Mutating a nanobody against a DUF86 domain-containing protein

The target is a DUF86 domain-containing protein: MELVEEHLKELKKYLDVWKKYKKEVKFWDFYENIDVQNMVLHCLFVAIQSAIDVANDIIVMKNLEEPSTYKESFEILRKNKIIPERLAKNLMALAGFRNIIAHLYFRVDTEKAYRVLKAGDRHLEEFFKIVRKFAKK

The starting nanobody, numbered sequentially rather than by an antibody scheme: QVQLQESGGGLVQAGGSLRLSCAVSGITVSDSFMYWYRQAPGKQRELVAIIHTDGDTDYADSAKGRFTISRDNTKNTVYLQMDNLKPEDTAVYYCNAYVDDESYWGQGTQVTVSS

In silico complex, binder last:
């Protein structure tokens, strides 16, 4: 499906940017500089949102249950054995973090956000590797 | 049961060095975000150094160039090497770990730097 290919390209693009920031952005620069915070948080938001969009595209492609929440999108993929349980739990946690960025931006916990930057990309990388096969349809 | 136990504190003259150790059990230091904090009498606790899960490090301005955080994954131990110590470094130093949305603290070790 053309739409899933677009969302996969977006996910890959922002996952690459995430990995770059993971390497280059130091804790105190992130913690004390709102411009760095905006740059990083936008990247994390778009990467996570792109993963949710891919999950929803797959749900449509496979005629699966309609999710009521972004977290449920990953649970539906788990129930249908598209992703393993451990990955689904981690992706649902990232979806929760994305909701905090979307709705409570000025109250984002900067220490938690930095930990997501340093450790959260591996879950999206694993997801991308599993689901990239849907782009060739 | 998670335990963090600091050691290596003591009395040292200005310009001297100390190495603090944080022996960790119940969690793996390489899977954790590891922190050193310090608290001087009557002051708020402040973050001094971080070693991240990937081994990258960060330092507060007051520590840069003088302090080095490191870890030994085979001993499950985190270190803080403190060089060129100053009286204003006098504080209780705390080891802290963050893993799986939980935070764990050691009991602290006293560092006293005499002029």

All structures and outcomes here come from computation, and none from an experiment.

Step 1. Do Asp54Ser in CDR2 and Glu102Arg in CDR3 make the nanobody a weaker binder?

Result: Yes, a much weaker one is predicted. Binder Asp54 forms a salt bridge with target Lys118, which serine cannot do, while Glu102 has no lasting contact. The variant has no reliable pose, and the two effects cannot be separated. The starting design remains the current lead.

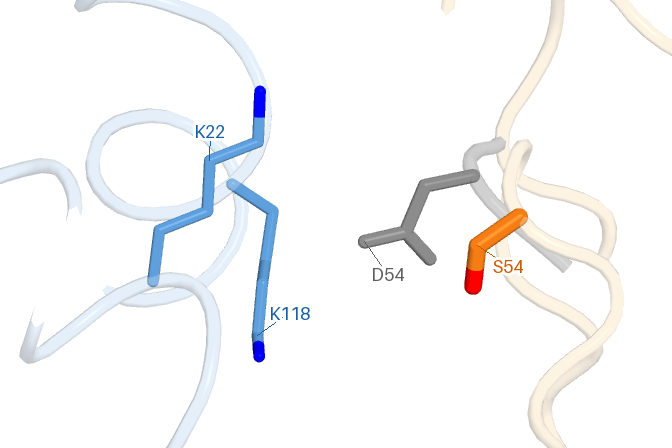
Asp54Ser near target Lys22 and Lys118, with the old side chain gray, the new one orange and target residues blue. These views use one predicted model apiece and draw its polar contacts as dashes; the text follows the consensus of the predictions, so the two can differ.

Step 2. Is binding gained or reduced with Asp54Asn alone?

Result: Sharply reduced, in the prediction. Asparagine is about the size of aspartate but uncharged, and no convincing complex forms. In this setting, the charge facing target Lys118 seems to matter.

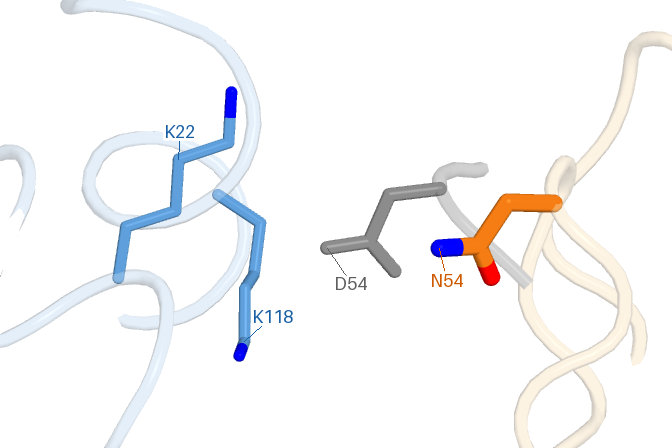
Asp54Asn beside target Lys22 and Lys118.

Step 3. Will the target be bound less tightly after Asp56Asn and Asp58Gln in CDR2 and Tyr98His in CDR3?

Result: Yes, less tightly, as modelled. Binder position 56 loses its salt bridges to target Lys26 and Lys118, and Asp54 loses its own. New hydrogen bonds, including Gln58 to target Tyr114 and His98 to target Arg115, apparently fail to compensate.

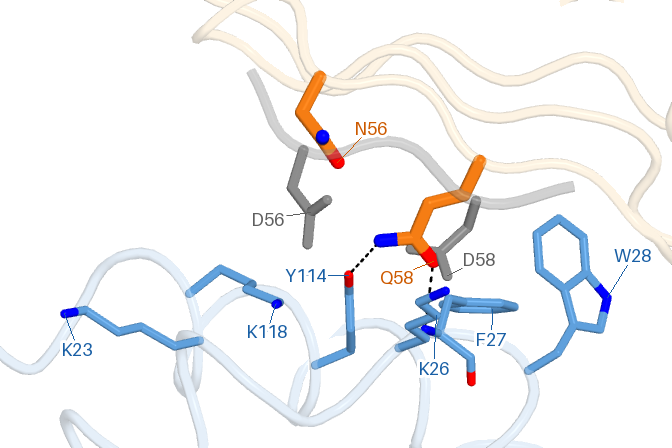
Asp58Gln and Asp56Asn among target Lys26, Phe27, Trp28, Tyr114 and Lys118.

Step 4. Does the variant with Phe33Val in CDR1 and Ile50Pro and Asp58Thr in CDR2 bind less well than the current lead?

Result: Yes, far less well by prediction, with no dependable pose. In the lead, Phe33 rests against target Arg115 and Lys118, Ile50 against target Phe27, and Asp58 hydrogen-bonds to that residue's backbone. Smaller side chains may lose this fit, and proline may distort the strand.

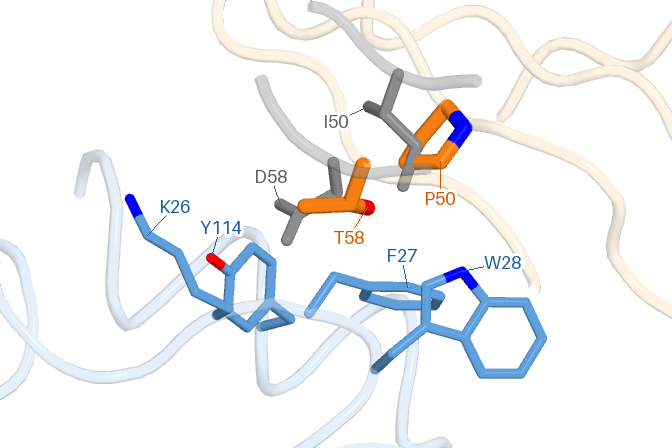
Asp58Thr and Ile50Pro with target Lys26, Phe27, Trp28 and Tyr114.

Step 5. Do Asp56Ile and Tyr98Trp strengthen or weaken the complex?

Result: They greatly weaken the predicted complex, leaving its arrangement uncertain. Isoleucine cannot replace Asp56's salt bridges to the target lysines, and tryptophan may be too bulky where Tyr98 meets target Arg115.

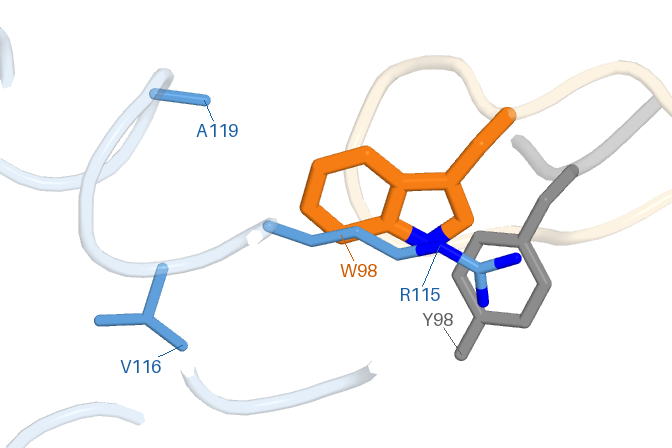
Tyr98Trp near target Arg115, Val116 and Ala119.

Step 6. Do Ile50Leu and Asp56Arg make the nanobody a weaker binder?

Result: Yes, it is computed to be far weaker and cannot be placed reliably. Arginine brings a positive charge where aspartate pairs with target Lys26 and Lys118, so repulsion is plausible. Leucine may also fit target Phe27 differently.

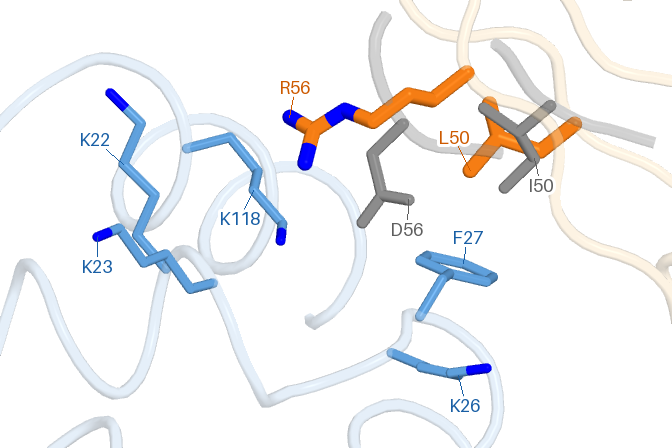
Asp56Arg and Ile50Leu with target Lys26, Phe27 and Lys118.

Step 7. Is binding gained or reduced with Thr53Val in CDR2 and Val99His in CDR3?

Result: Gained, in the prediction. Thr53 only grazes target Lys118, and valine also brushes target Ala119 and Arg122. Binder position 99 has no steady contact before or after, so the contacts do little to explain the gain. Both mutations enter the current lead.

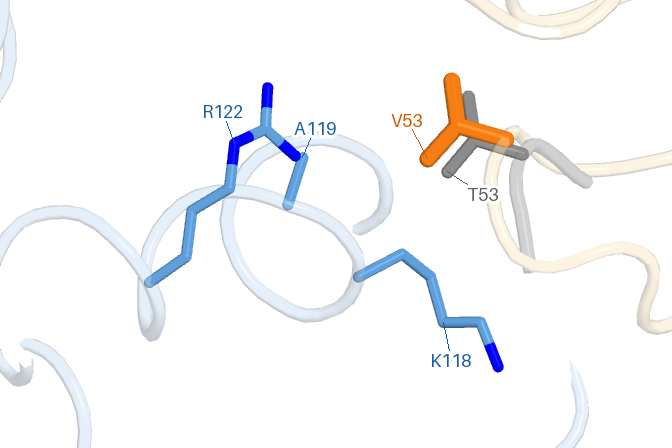
Thr53Val beside target Lys118, Ala119 and Arg122.

Step 8. Will the target be bound less tightly after Asp54Asn in this new lead?

Result: Yes, much looser binding is expected, and no trustworthy pose emerges. As in step 2, losing the salt bridge to target Lys118 is the likely cause.

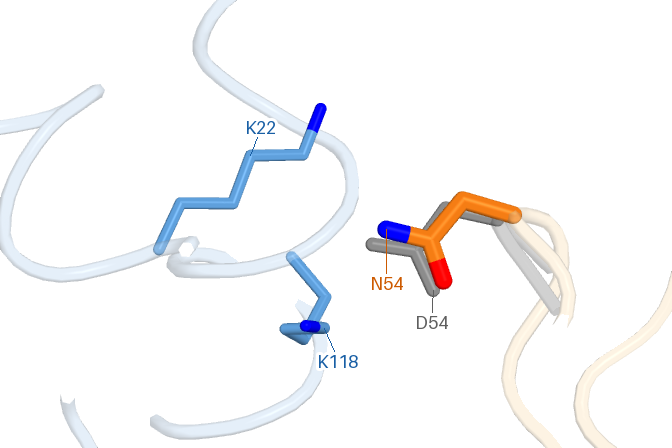
Asp54Asn laid onto the earlier design's pose, near target Lys22 and Lys118.

Step 9. Does the variant with His52Tyr in CDR2, Asp58Pro and Tyr98Ile bind less well than the current lead?

Result: Yes, far less well as modelled, without settling on a pose. In the lead, His52 lies against target Tyr114 and Lys118, where tyrosine may crowd. Proline cannot reproduce Asp58's side-chain hydrogen bond, and isoleucine offers target Arg115 no ring.

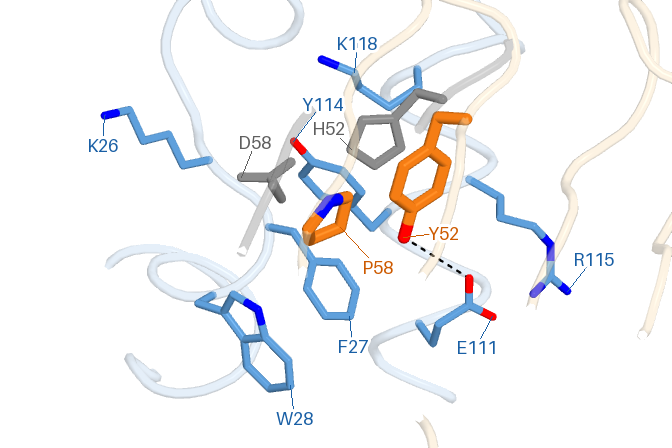
His52Tyr and Asp58Pro among target Lys26, Phe27, Trp28, Tyr114 and Lys118.

Step 10. Do Tyr35Phe in CDR1 and Asp54Ser and Tyr59His in CDR2 strengthen or weaken the complex?

Result: They weaken it greatly in the prediction, which yields no clear pose. Phenylalanine lacks the hydroxyl for Tyr35's hydrogen bond to target Arg115, and serine lacks Asp54's charge. Either loss could matter, whereas Tyr59 only skims target Trp28.

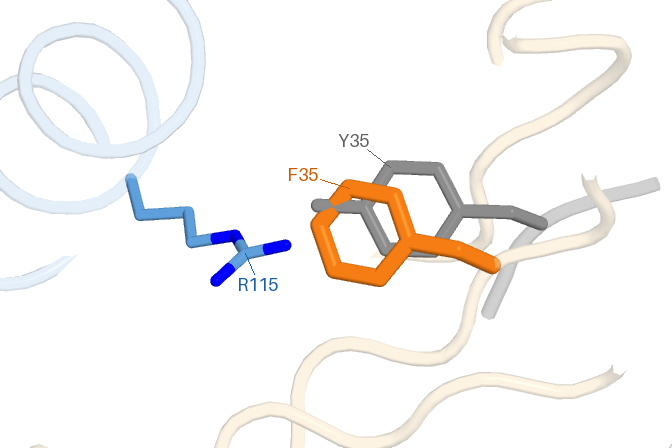
Tyr35Phe next to target Arg115.

Step 11. Do Phe33Asp, Val53Glu and Asp56Glu make the nanobody a weaker binder?

Result: Yes, a weaker one is predicted. Asp33 gives up phenylalanine's packing against target Arg115, Lys118 and Ala119, Glu53 finds no steady partner, and Glu56 loses the bridge to Lys118. The nanobody shifts, bringing its Asp61 near the like-charged target Glu32. Extra acid alone does not seem to suit this basic surface.

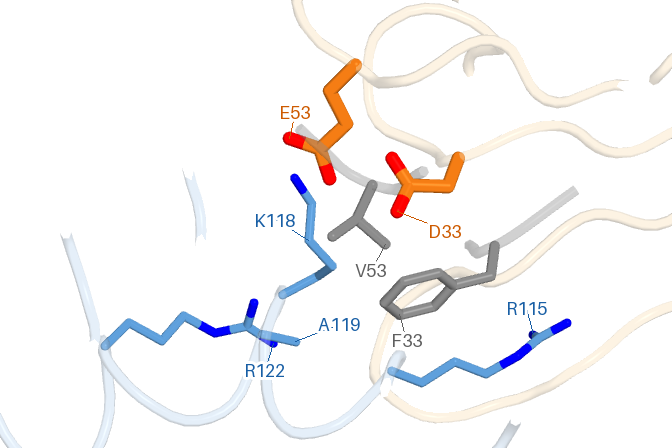
Phe33Asp and Val53Glu with target Arg115, Lys118, Ala119 and Arg122.

Step 12. Is binding gained or reduced with Tyr98His alone?

Result: Predicted binding is gained. Histidine keeps tyrosine's packing against target Arg115 and adds a hydrogen bond, the probable source of the benefit. This suggests that its companions caused the loss in step 3. His98 joins the current lead.

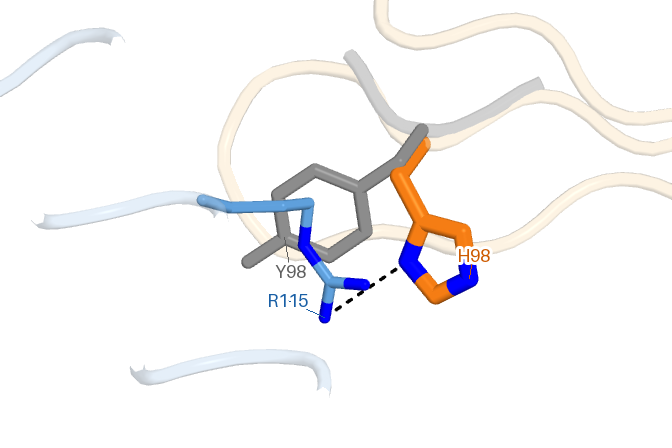
Tyr98His next to target Arg115.

Step 13. Will the target be bound less tightly after Asp54Asn, with His98 in place?

Result: Yes, far less tightly, as computed. The salt bridge gives way to glancing contact with target Lys22 and Lys118. A new bridge from binder Asp101 to target Lys112 apparently cannot make up for it.

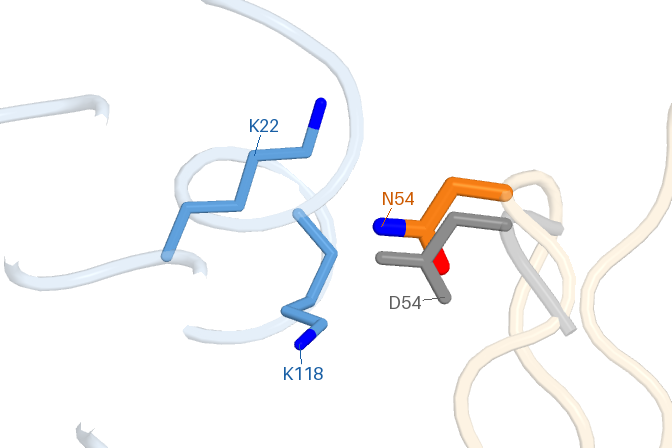
Asp54Asn with target Lys22 and Lys118.

Step 14. Does the variant with Tyr35Val, Ile50Tyr and Tyr59Ser bind less well than the current lead?

Result: Yes, far less well by prediction, and its placement is unreliable. Valine cannot keep Tyr35's hydrogen bond to target Arg115, and tyrosine may overfill Ile50's space against target Phe27 and Trp28. Tyr59 has little contact to lose.

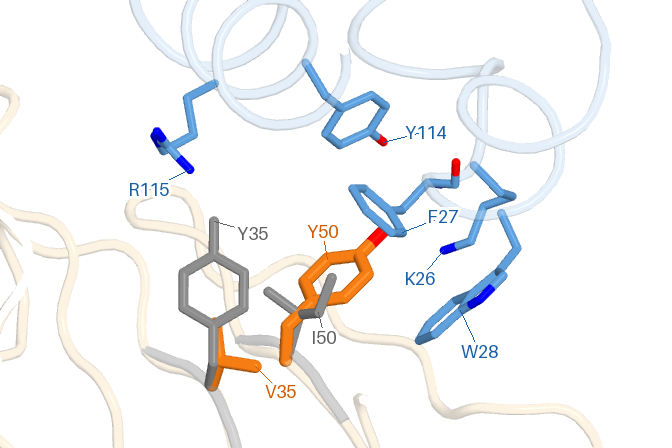
Ile50Tyr and Tyr35Val laid onto the earlier design's pose, near target Phe27, Trp28, Tyr114 and Arg115.

Step 15. Do Ser30Arg in CDR1, His52Thr and Asp54Asn strengthen or weaken the complex?

Result: They strengthen the modelled complex. Asn54 trades the salt bridge for a hydrogen bond to the backbone of target Lys118. Thr52 stays against Lys118 but leaves target Tyr114, which binder Ile50 now meets instead of Trp28. Binder Asp58 loses a bridge to target Lys26 and gains a hydrogen bond to Trp28's backbone.

Position 30 has no steady contact either way. The smaller residue at 52 may let asparagine settle differently, though no variant isolates this. All three mutations enter the current lead.

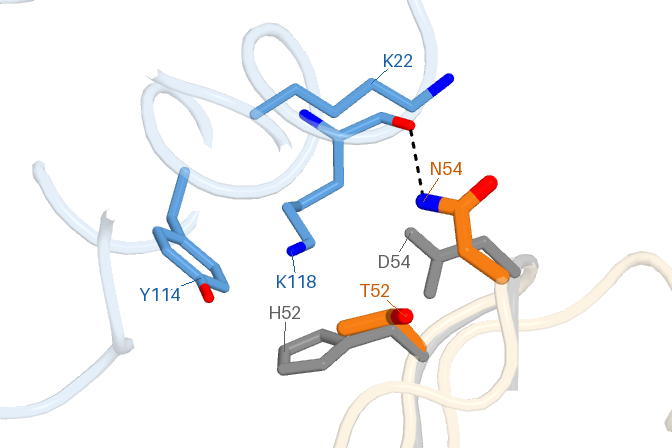
His52Thr and Asp54Asn near target Lys22, Tyr114 and Lys118.

Step 16. Do Phe33Tyr, Asp56Trp and the neighbouring Thr57Val make the nanobody a weaker binder?

Result: Yes, a far weaker one is expected, with no credible pose. Tryptophan removes Asp56's charge pairing with target Lys118, and tyrosine adds a hydroxyl to a packed ring. Thr57 bonds to target Lys26 through backbone, so valine's role is unclear.

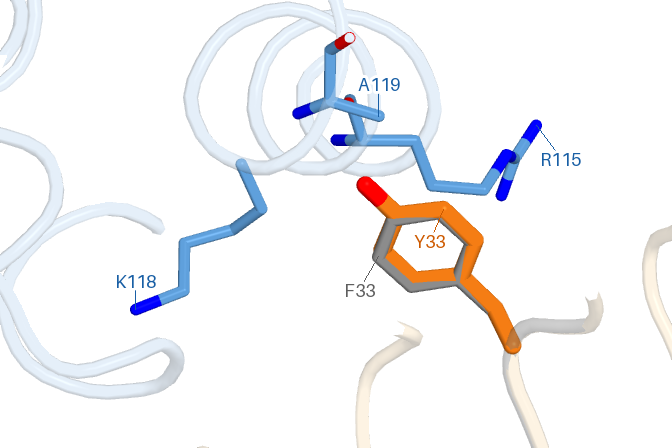
Phe33Tyr laid onto the earlier design's pose, near target Arg115, Lys118 and Ala119.

Step 17. Is binding gained or reduced with Ile50Phe?

Result: Greatly reduced, in the prediction. Phenylalanine keeps contact with target Phe27 and Tyr114 and adds Trp28. However, binder Thr57 loses its hydrogen bond to target Lys26, and Asp58 loses its packing against Phe27 and its bond to Trp28. The larger ring probably pushes these neighbours away.

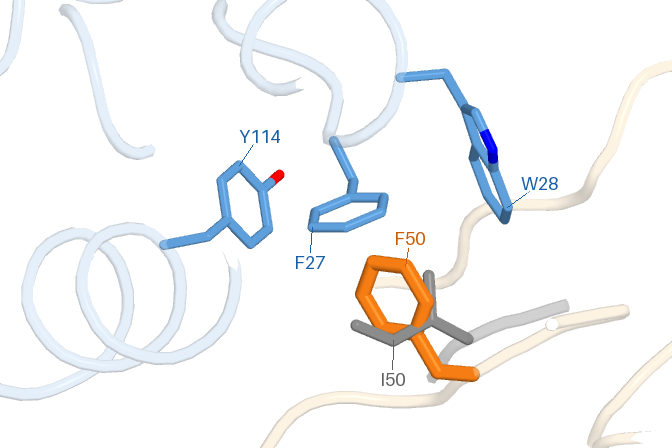
Ile50Phe among target Phe27, Trp28 and Tyr114.

Step 18. Will the target be bound less tightly after Asp56Glu and Asp58Leu?

Result: Yes, much less tightly as modelled, with no settled pose. Leucine cannot replace Asp58's hydrogen bonds to the backbone of target Phe27 and Trp28. Glutamate keeps Asp56's charge but may be too long to pair well with target Lys118.

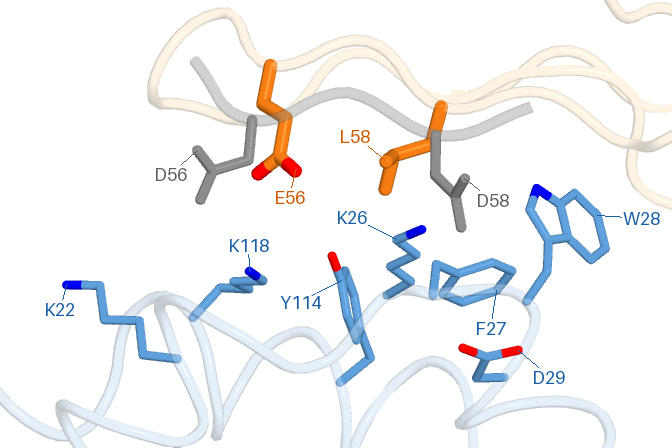
Asp58Leu and Asp56Glu with target Lys26, Phe27, Trp28 and Lys118.

The best design is the lead from step 15, which carries Ser30Arg, His52Thr, Thr53Val, Asp54Asn, Tyr98His and Val99His and is predicted to bind far better than the start.

Its sequence: QVQLQESGGGLVQAGGSLRLSCAVSGITVRDSFMYWYRQAPGKQRELVAIITVNGDTDYADSAKGRFTISRDNTKNTVYLQMDNLKPEDTAVYYCNAHHDDESYWGQGTQVTVSS

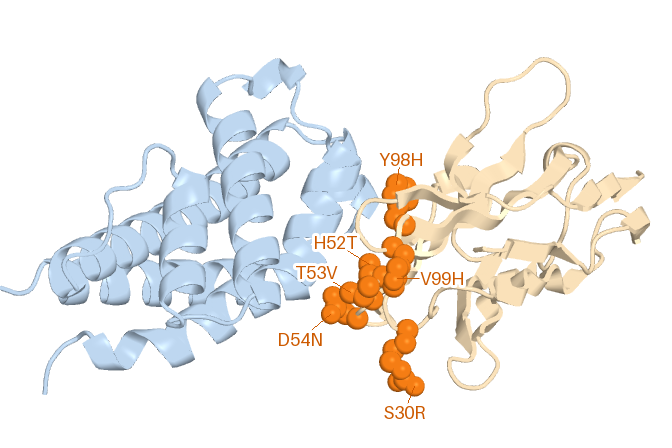
The whole final complex, with the target pale blue, the binder pale orange and side chains that differ from the start as orange spheres.

What does this target want from a binder? Around target Lys26, Phe27 and Trp28, the predictions favor hydrophobic packing from binder Ile50 and framework Leu47 and Ala60, with hydrogen bonds from Thr57 and Asp58. At target Arg115, they favor Phe33's ring and hydrogen bonds from Tyr35 and His98. At target Lys118, they favor the short acid Asp56 and a polar partner at binder position 54: aspartate, or asparagine when accompanied by Thr52 and Arg30.

The predictions argue against an aromatic ring at binder position 50 and against neutralising Asp54 on its own. Every variant replacing Phe33, Tyr35, Asp56 or Asp58 also fares worse, although each carries other mutations, so their individual importance remains an inference.